Q: The target is a CHRD domain-containing protein from Pseudomonadota: MQSRAVSHLMTRLVLVGGALFFSITAHAGEADVVAATATKTGENTYRFDVTVAHDDTGWDHYANVWQVIGPDGAIIGERILAHPHVNEQPFTRSLSGVSIPTDITGVTLRAGDLVHEFGGAELYLELPSEVGQTVTVSD

The starting nanobody, numbered sequentially like the target, is: EVQLVESGGGLVQPGGSLRLSCAASGGTGETIMDGWFRQAPGKEREFVAAIYWLVGKIAYADSVKGRFTISADNSKNTAYLQMNSLKPEDTAVYYCAKKEYLSPLDWGQGTLVTVSS

Backbone model:
């Protein structure tokens, strides 16, 4: 299992049987989810408003997506971030009409870029249970 | 779920040319981005070129502008990187990448390009 979410450059020293393992995570430029809001809009439908922070530099390196991830790791919803946002940081973009089965009670929000993929901060959010309710989580 | 197979890498002299291909299969058909990245030993993987289909943007890293051209043939489900005027600093493993809607970013396994006398 190699999935790690870290928000800053970290050097990890892992000693196994006299072997030195370095896990270097470069977090400069990773896309972070710093806030998320879910609104229940129907029996099985939700709107998400997700706030992303990323040191966008241009088309070569920018936050290009955020996703709603189910408990099994499935991508339930996805908001394509079609342009770099070099000067608008952090920024919030929405996705409406997200269908989520009633047996799923919480989701994870993650953001990605083409260089670091999904290595930044993620947020877990318990879904609102009644139509019209809103749940907000932040870092 | 998209499988990407690169081809066209090899050994080439400075000033030479190579054409990389990236054949895709198993996809859903709604492509958001086709791209090329490269990684030299001891360095982070870096952006080379991409087609951003939603907005019709083609972008290149500054280090390859004017020398490299990205293109795609949708009838063959294949993306290309034409590399001209190759330099020793272009030596790297080249990876193609594809993003489809509601899918993870998919990567090829890489093809080695060596530019050396």
């Amino acid at each position: 299992m190699q999935s790690r979410a870290v928000s800053h450059l970290m050097t990890r020293l892992v000693l196994v049987g006299g072997a030195l393992f370095f896990s270097i995570t470069a977090h400069a430029g990773e896309a972070d989810v710093v806030a998320a809001t879910a609104t229940k809009t129907g029996e099985n439908t939700y709107r998400f408003d997700v706030t992303v922070a990323h040191d966008d530099t241009g088309w070569d390196h920018y936050a290009n997506v955020w996703q709603v991830i189910g408990p099994d790791g499935a991508i339930i919803g996805e908001r394509i971030l079609a342009h770099p946002h070099v000067n608008e940081q952090p920024f919030t973009r929405s996705l409406s009409g997200v269908s989520i089965p009633t047996d799923i009670t919480g989701v994870t929000l993650r953001a990605g870029d083409l260089v670091h993929e999904f290595g930044g901060a993620e947020l877990y959010l318990e879904l609102p249970s009644e139509v019209g309710q809103t749940v907000t989580v932040s870092d | 779920e998209v499988q990407l197979v690169e081809s066209g890498g090899g050994l080439v002299q400075p000033g030479g040319s190579l054409r990389l291909s990236c054949a895709a299969s198993g996809g859903t058909g709604e492509t958001i981005m086709d791209g090329w990245f490269r990684q030299a030993p001891g360095k982070e993987r870096e952006f080379v070129a991409a087609i951003y289909w939603l907005v019709g943007k083609i972008a290149y890293a500054d280090s390859v502008k004017g020398r490299f051209t990205i293109s795609a043939d949708n009838s063959k489900n294949t993306a290309y990187l034409q590399m001209n005027s190759l330099k020793p600093e272009d030596t790297a493993v080249y990876y193609c990448a594809k993003k489809e809607y509601l899918s993870p970013l998919d990567w090829g396994q890489g093809t080695l390009v060596t530019v050396s006398s």

A: Every structure and binding outcome here comes from prediction, and none from measurement.

Q: What happens when the binder's Leu105, in CDR3, changes to Phe? The leucine rests against target Leu114 and Glu117.

A: The modelled interface improves, and this mutant becomes the running best. Phe105 keeps both partners and adds target Asn64, Val65, Gly112, Asp113 and Phe118, so the ring probably fills space that leucine leaves open. Nearby, binder Leu102 reaches target Ile75, and binder Ser103 gains a backbone hydrogen bond to target Gln67.

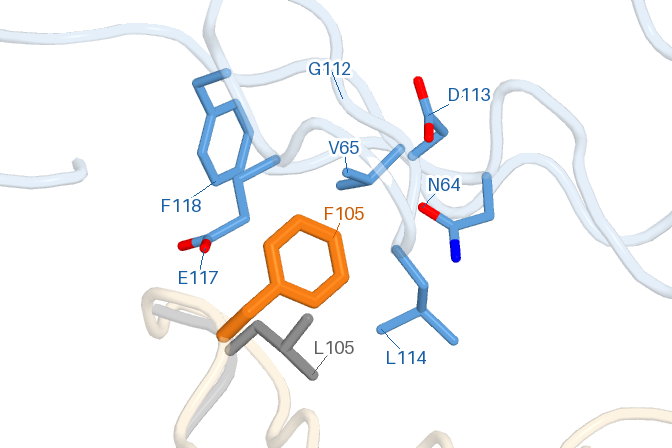
Leu105 to Phe, with the old side chain gray, the new one orange, and target residues including Asn64, Leu114 and Phe118 blue. Each close-up shows one of several predicted models, with close polar atoms joined by dashes; only those that persist from model to model count as bonds in the text.

Q: How about Tyr52 to Phe, Ser103 to His and Phe105 to Asn? The latter two hold the contacts just described. Tyr52, in CDR2, lies against target Trp59 and Tyr62 and hydrogen-bonds to that tryptophan's backbone.

A: This mutant is far less likely to bind, by the model, which finds no reliable placement for it. Losing the broad ring at 105 may contribute, but the three effects cannot be separated.

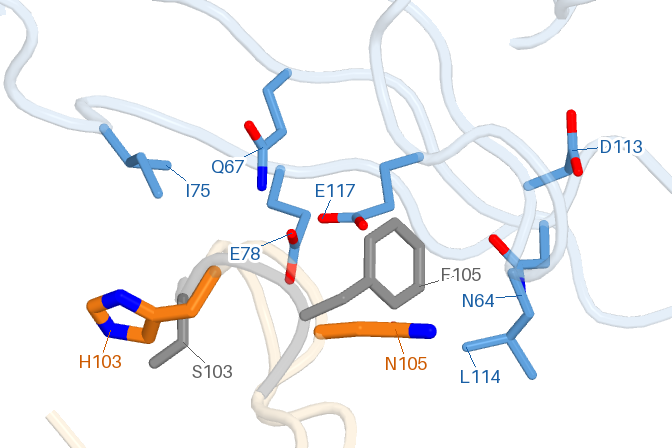
Phe105 to Asn and Ser103 to His, overlaid on the earlier pose near target Gln67, Leu114 and Glu117.

Q: What of Lys57 to His with Glu100 to Asp? Lys57 in CDR2 leans on target Trp59, while Glu100 in CDR3 grazes target Glu78.

A: The pair is predicted to impair binding severely. No dependable complex emerges. Histidine may fit the tryptophan less well than lysine's flexible chain, though either substitution could be responsible.

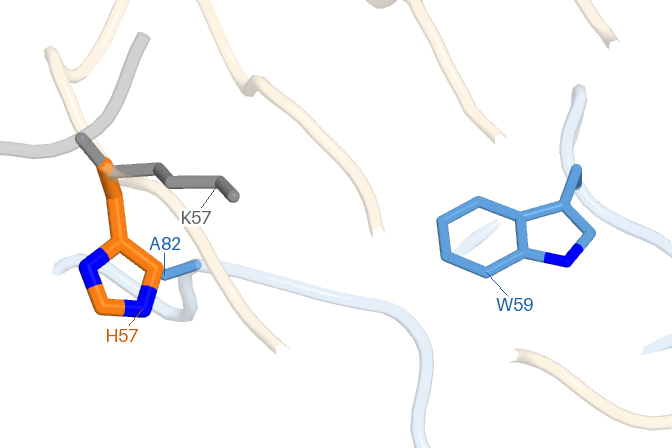
Lys57 to His beside target Trp59 and Ala82.

Q: And Tyr52 to Ala, Tyr101 to Arg and Phe105 to Pro? These rings meet the target at Trp59 and Tyr62, at Ile80, and around Leu114, respectively.

A: Predicted binding is much weaker, with no clear docking arrangement. Three aromatic side chains disappear at once, and proline may also distort CDR3.

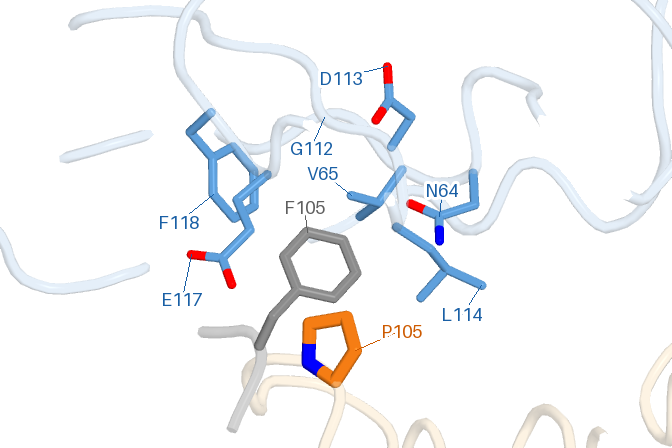
Phe105 to Pro among target Asn64, Leu114, Glu117 and Phe118.

Q: Suppose the substitutions are Leu54 to Val, Tyr101 to Ala and Pro104 to Ile. Leu54 in CDR2 and Tyr101 in CDR3 both touch target Ile80, while Pro104 brushes target Ile75 and Phe118.

A: This mutant is predicted to bind more tightly, and all three enter the running best. Val54 still meets target Ile80, Ala101 skims target Glu78, and Ile104 lightly touches target Ile75, Arg110 and Phe118. These contacts do not explain the gain.

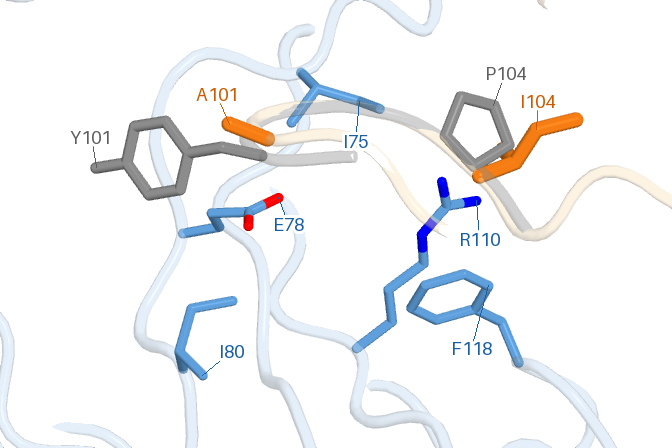
Pro104 to Ile and Tyr101 to Ala near target Ile75, Glu78, Ile80 and Arg110.

Q: What do Ala101 to Gln and Ser103 to Ile do? Ala101 hardly reaches target Glu78, and Ser103 has its backbone hydrogen bond to target Gln67.

A: The modelled interface deteriorates sharply, leaving the nanobody's position uncertain. A bulky, branched residue at 103 might disturb the loop's shape, although neither substitution is tested alone.

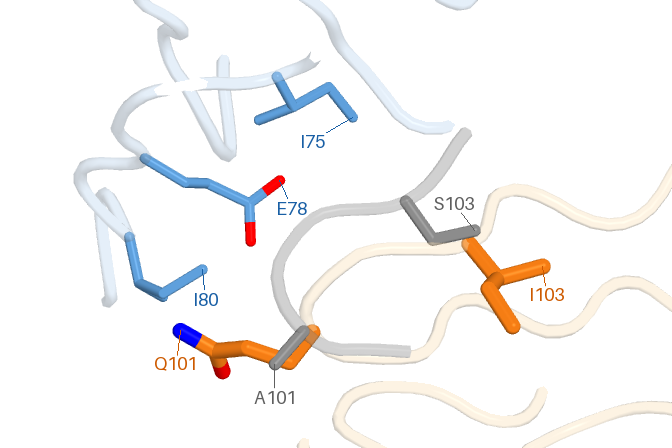
Ser103 to Ile and Ala101 to Gln near target Ile75, Glu78 and Ile80.

Q: How does Ala59 to Asp fare with Ile104 to Asn? The binder's Ala59, in CDR2, sits against the target's Trp59, and Ile104 grazes target Ile75, Arg110 and Phe118.

A: The mutant is predicted to bind far more weakly. Asp59 still touches the tryptophan, and Asn104 even hydrogen-bonds to target Arg110. The cost of stripping water from a carboxylate beside an aromatic ring may outweigh that new bond.

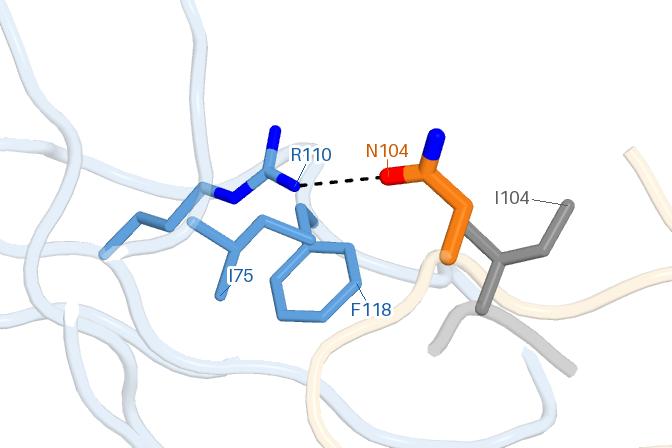
Ile104 to Asn beside target Ile75, Arg110 and Phe118.

Q: What about Val55 to Met, Lys57 to Thr and Phe105 to Val? Both CDR2 residues contact target Trp59, Val55 also meets target His83, and Phe105 covers the target's Leu114 patch.

A: By the model, binding becomes much less likely. There is no trustworthy complex to inspect, but two contact regions are plausibly disturbed together.

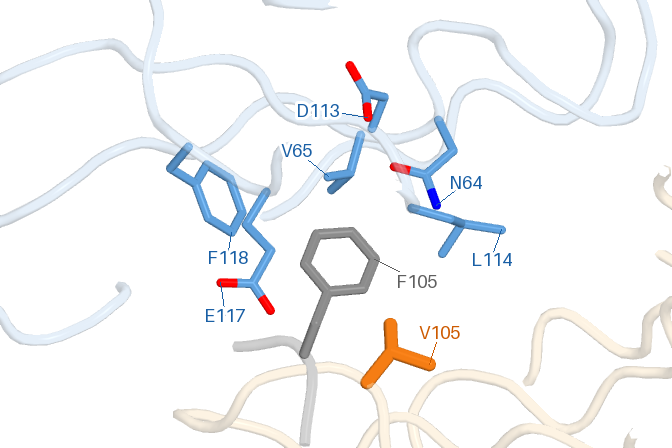
Phe105 to Val among target Asn64, Leu114, Glu117 and Phe118.

Q: And Leu102 to Val alone? This CDR3 leucine lies along target Ile75, Gly77 and Glu78, with a backbone hydrogen bond to that glutamate.

A: That single substitution is predicted to impair binding greatly, and the nanobody has no settled placement. Valine is shorter and branches next to the backbone, so reach and shape probably matter along this target strand, beyond hydrophobicity alone.

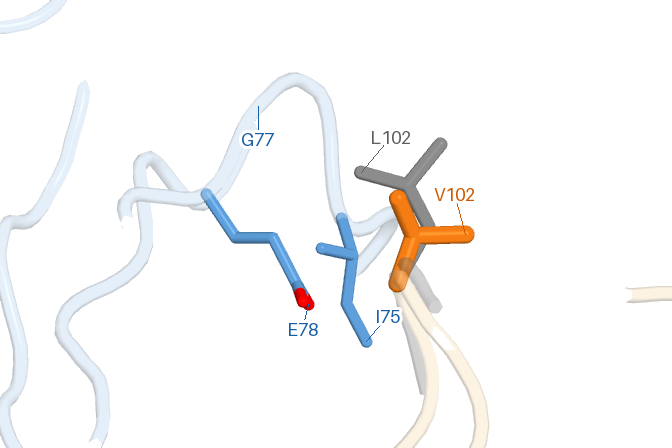
Leu102 to Val, overlaid on the earlier pose beside target Ile75, Gly77 and Glu78.

Q: What follows from Tyr52 to Phe with Phe105 to Ile? Tyr52 engages target Trp59 and Tyr62, and Phe105 spans the patch that includes target Asn64 and Leu114.

A: The modelled interface deteriorates badly. Phe52 loses the hydrogen bond but keeps both aromatic partners and, like binder Phe47, gains target Leu114. Ile105 makes no lasting target contact, which suggests it is the costlier change.

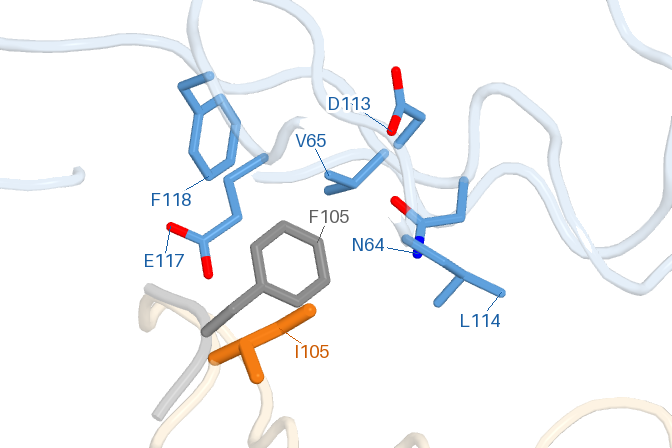
Phe105 to Ile with target Asn64, Leu114, Glu117 and Phe118.

Q: Consider Met33 to Ile, Val55 to Leu and Ala101 to Phe. Met33 in CDR1 touches target Leu114, Val55 meets target Trp59 and His83, and Ala101 skims target Glu78.

A: Much weaker binding is predicted, without a credible bound arrangement. All three remain hydrophobic, so a mismatch of shape is plausible, but its location is unclear.

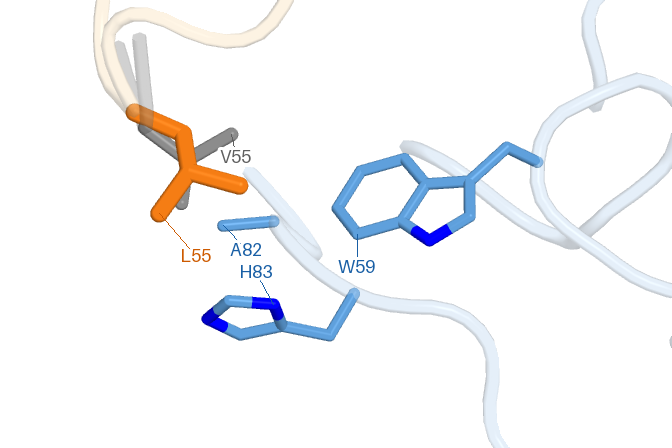
Val55 to Leu near target Trp59, Ala82 and His83.

Q: How about Ile32 to Leu, Tyr52 to Trp and Leu102 to Ala? Ile32 in CDR1 rests on target Ile80, Tyr52 on target Trp59 and Tyr62, and Leu102 on the target's Glu78 strand.

A: The model rates this mutant far less likely to bind and cannot place it reliably. Shortening residue 102 echoes the valine result, while tryptophan may crowd position 52.

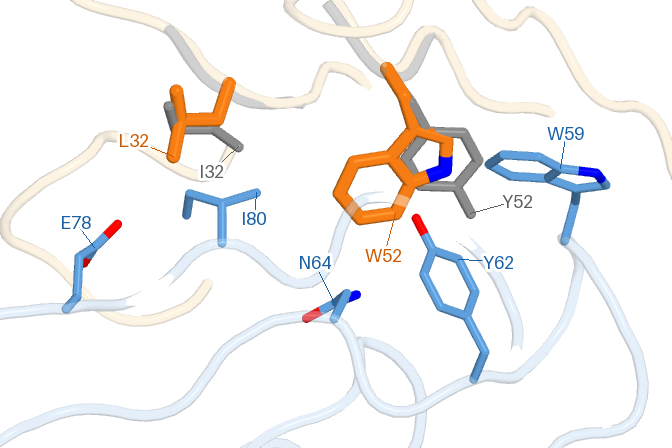
Tyr52 to Trp and Ile32 to Leu, overlaid on the earlier pose near target Trp59, Tyr62 and Ile80.

Q: And Tyr52 to His, Val54 to Ile and Ala97 to Ile? Tyr52 contacts target Trp59 and Tyr62, Val54 touches target Ile80, and Ala97, at the base of CDR3, just reaches target Leu114.

A: Together they are predicted to impair binding heavily. No convincing complex remains. Histidine may be too polar for the aromatic patch, or isoleucine too large at 97.

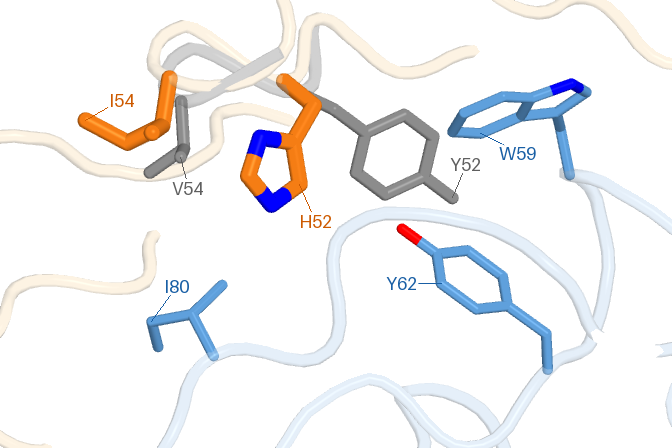
Tyr52 to His and Val54 to Ile, overlaid on the earlier pose near target Trp59, Tyr62 and Ile80.

Q: What happens with Leu102 to Met and Phe105 to Arg? Leu102 lines target Ile75, Gly77 and Glu78, while Phe105 covers target Asn64, Val65, Asp113, Leu114, Glu117 and Phe118.

A: The pair is predicted to improve binding, and both join the running best. Met102 preserves leucine's contacts, including the backbone hydrogen bond. Arg105 lies against target Leu114 and Glu117, forms a salt bridge with the latter, and hydrogen-bonds to the backbone of target Asp113 and Leu114. The binder's framework residues Phe47 and Trp107 gain packing against target Leu114 and Glu117, respectively. Arginine's polar bonds plausibly repay the lost ring contacts, though methionine may share the credit.

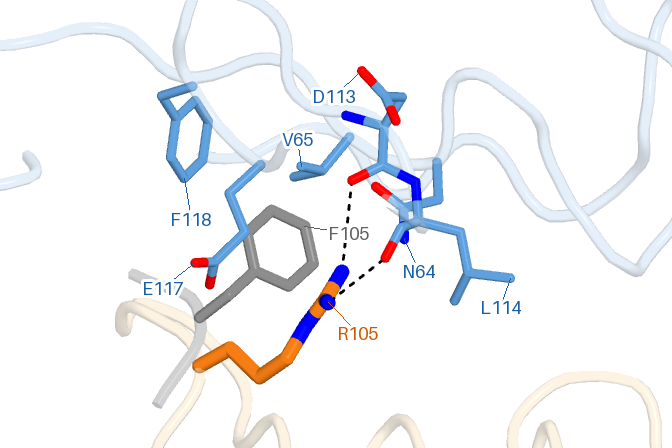
Phe105 to Arg beside target Asp113, Leu114 and Glu117.

Q: What about Tyr52 to Phe with Ala101 to Tyr? Tyr52 still touches target Tyr62 and hydrogen-bonds to target Trp59, and Ala101 grazes target Glu78.

A: The modelled interface improves, so the running best takes both. Phe52 gives up the hydrogen bond but nestles against target Trp59, Tyr62 and Leu114. The restored Tyr101 only brushes target Glu78 and Ile80, and binder Met102 adds target Ile76. The hydroxyl at 52 seems dispensable here, suggesting that the earlier Phe52 mutants suffer from their accompanying substitutions.

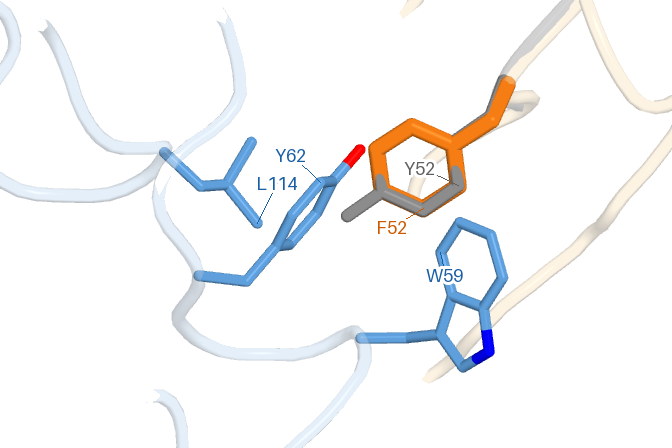
Tyr52 to Phe beside target Trp59, Tyr62 and Leu114.

Q: Which design is best overall?

A: This latest mutant, which is predicted to bind far more tightly than the start, with a confidently modelled interface. It carries Tyr52 to Phe, Leu54 to Val, Leu102 to Met, Pro104 to Ile and Leu105 to Arg: EVQLVESGGGLVQPGGSLRLSCAASGGTGETIMDGWFRQAPGKEREFVAAIFWVVGKIAYADSVKGRFTISADNSKNTAYLQMNSLKPEDTAVYYCAKKEYMSIRDWGQGTLVTVSS

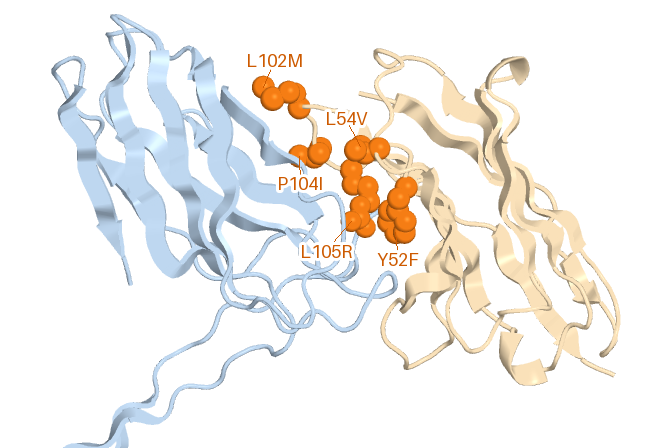
The final complex, with the target pale blue, the binder pale orange and side chains that differ from the start as orange spheres.

Q: What does this target want from a binder?

A: The predictions favor Phe or Tyr at binder position 52 against target Trp59 and Tyr62, supported by binder Val55, Lys57 and Ala59. At 102 they favor Met or Leu, lying along the target's Glu78 strand with a backbone hydrogen bond. At 105 they favor Phe covering the target's Leu114 patch or, as in the best design, Arg pairing with target Glu117.

That glutamate also engages binder Arg45 and Trp107. Binder Phe37 and Phe47 cover target Leu114, binder Ile32 meets target Ile80, and binder Lys99 forms a salt bridge with target Glu78.

The clearest thing to avoid is Val at 102. Also disfavored, though only seen in combinations, are Ala at 102, Asp at 59, Ala, His or Trp at 52, and Asn, Pro, Val or Ile at 105.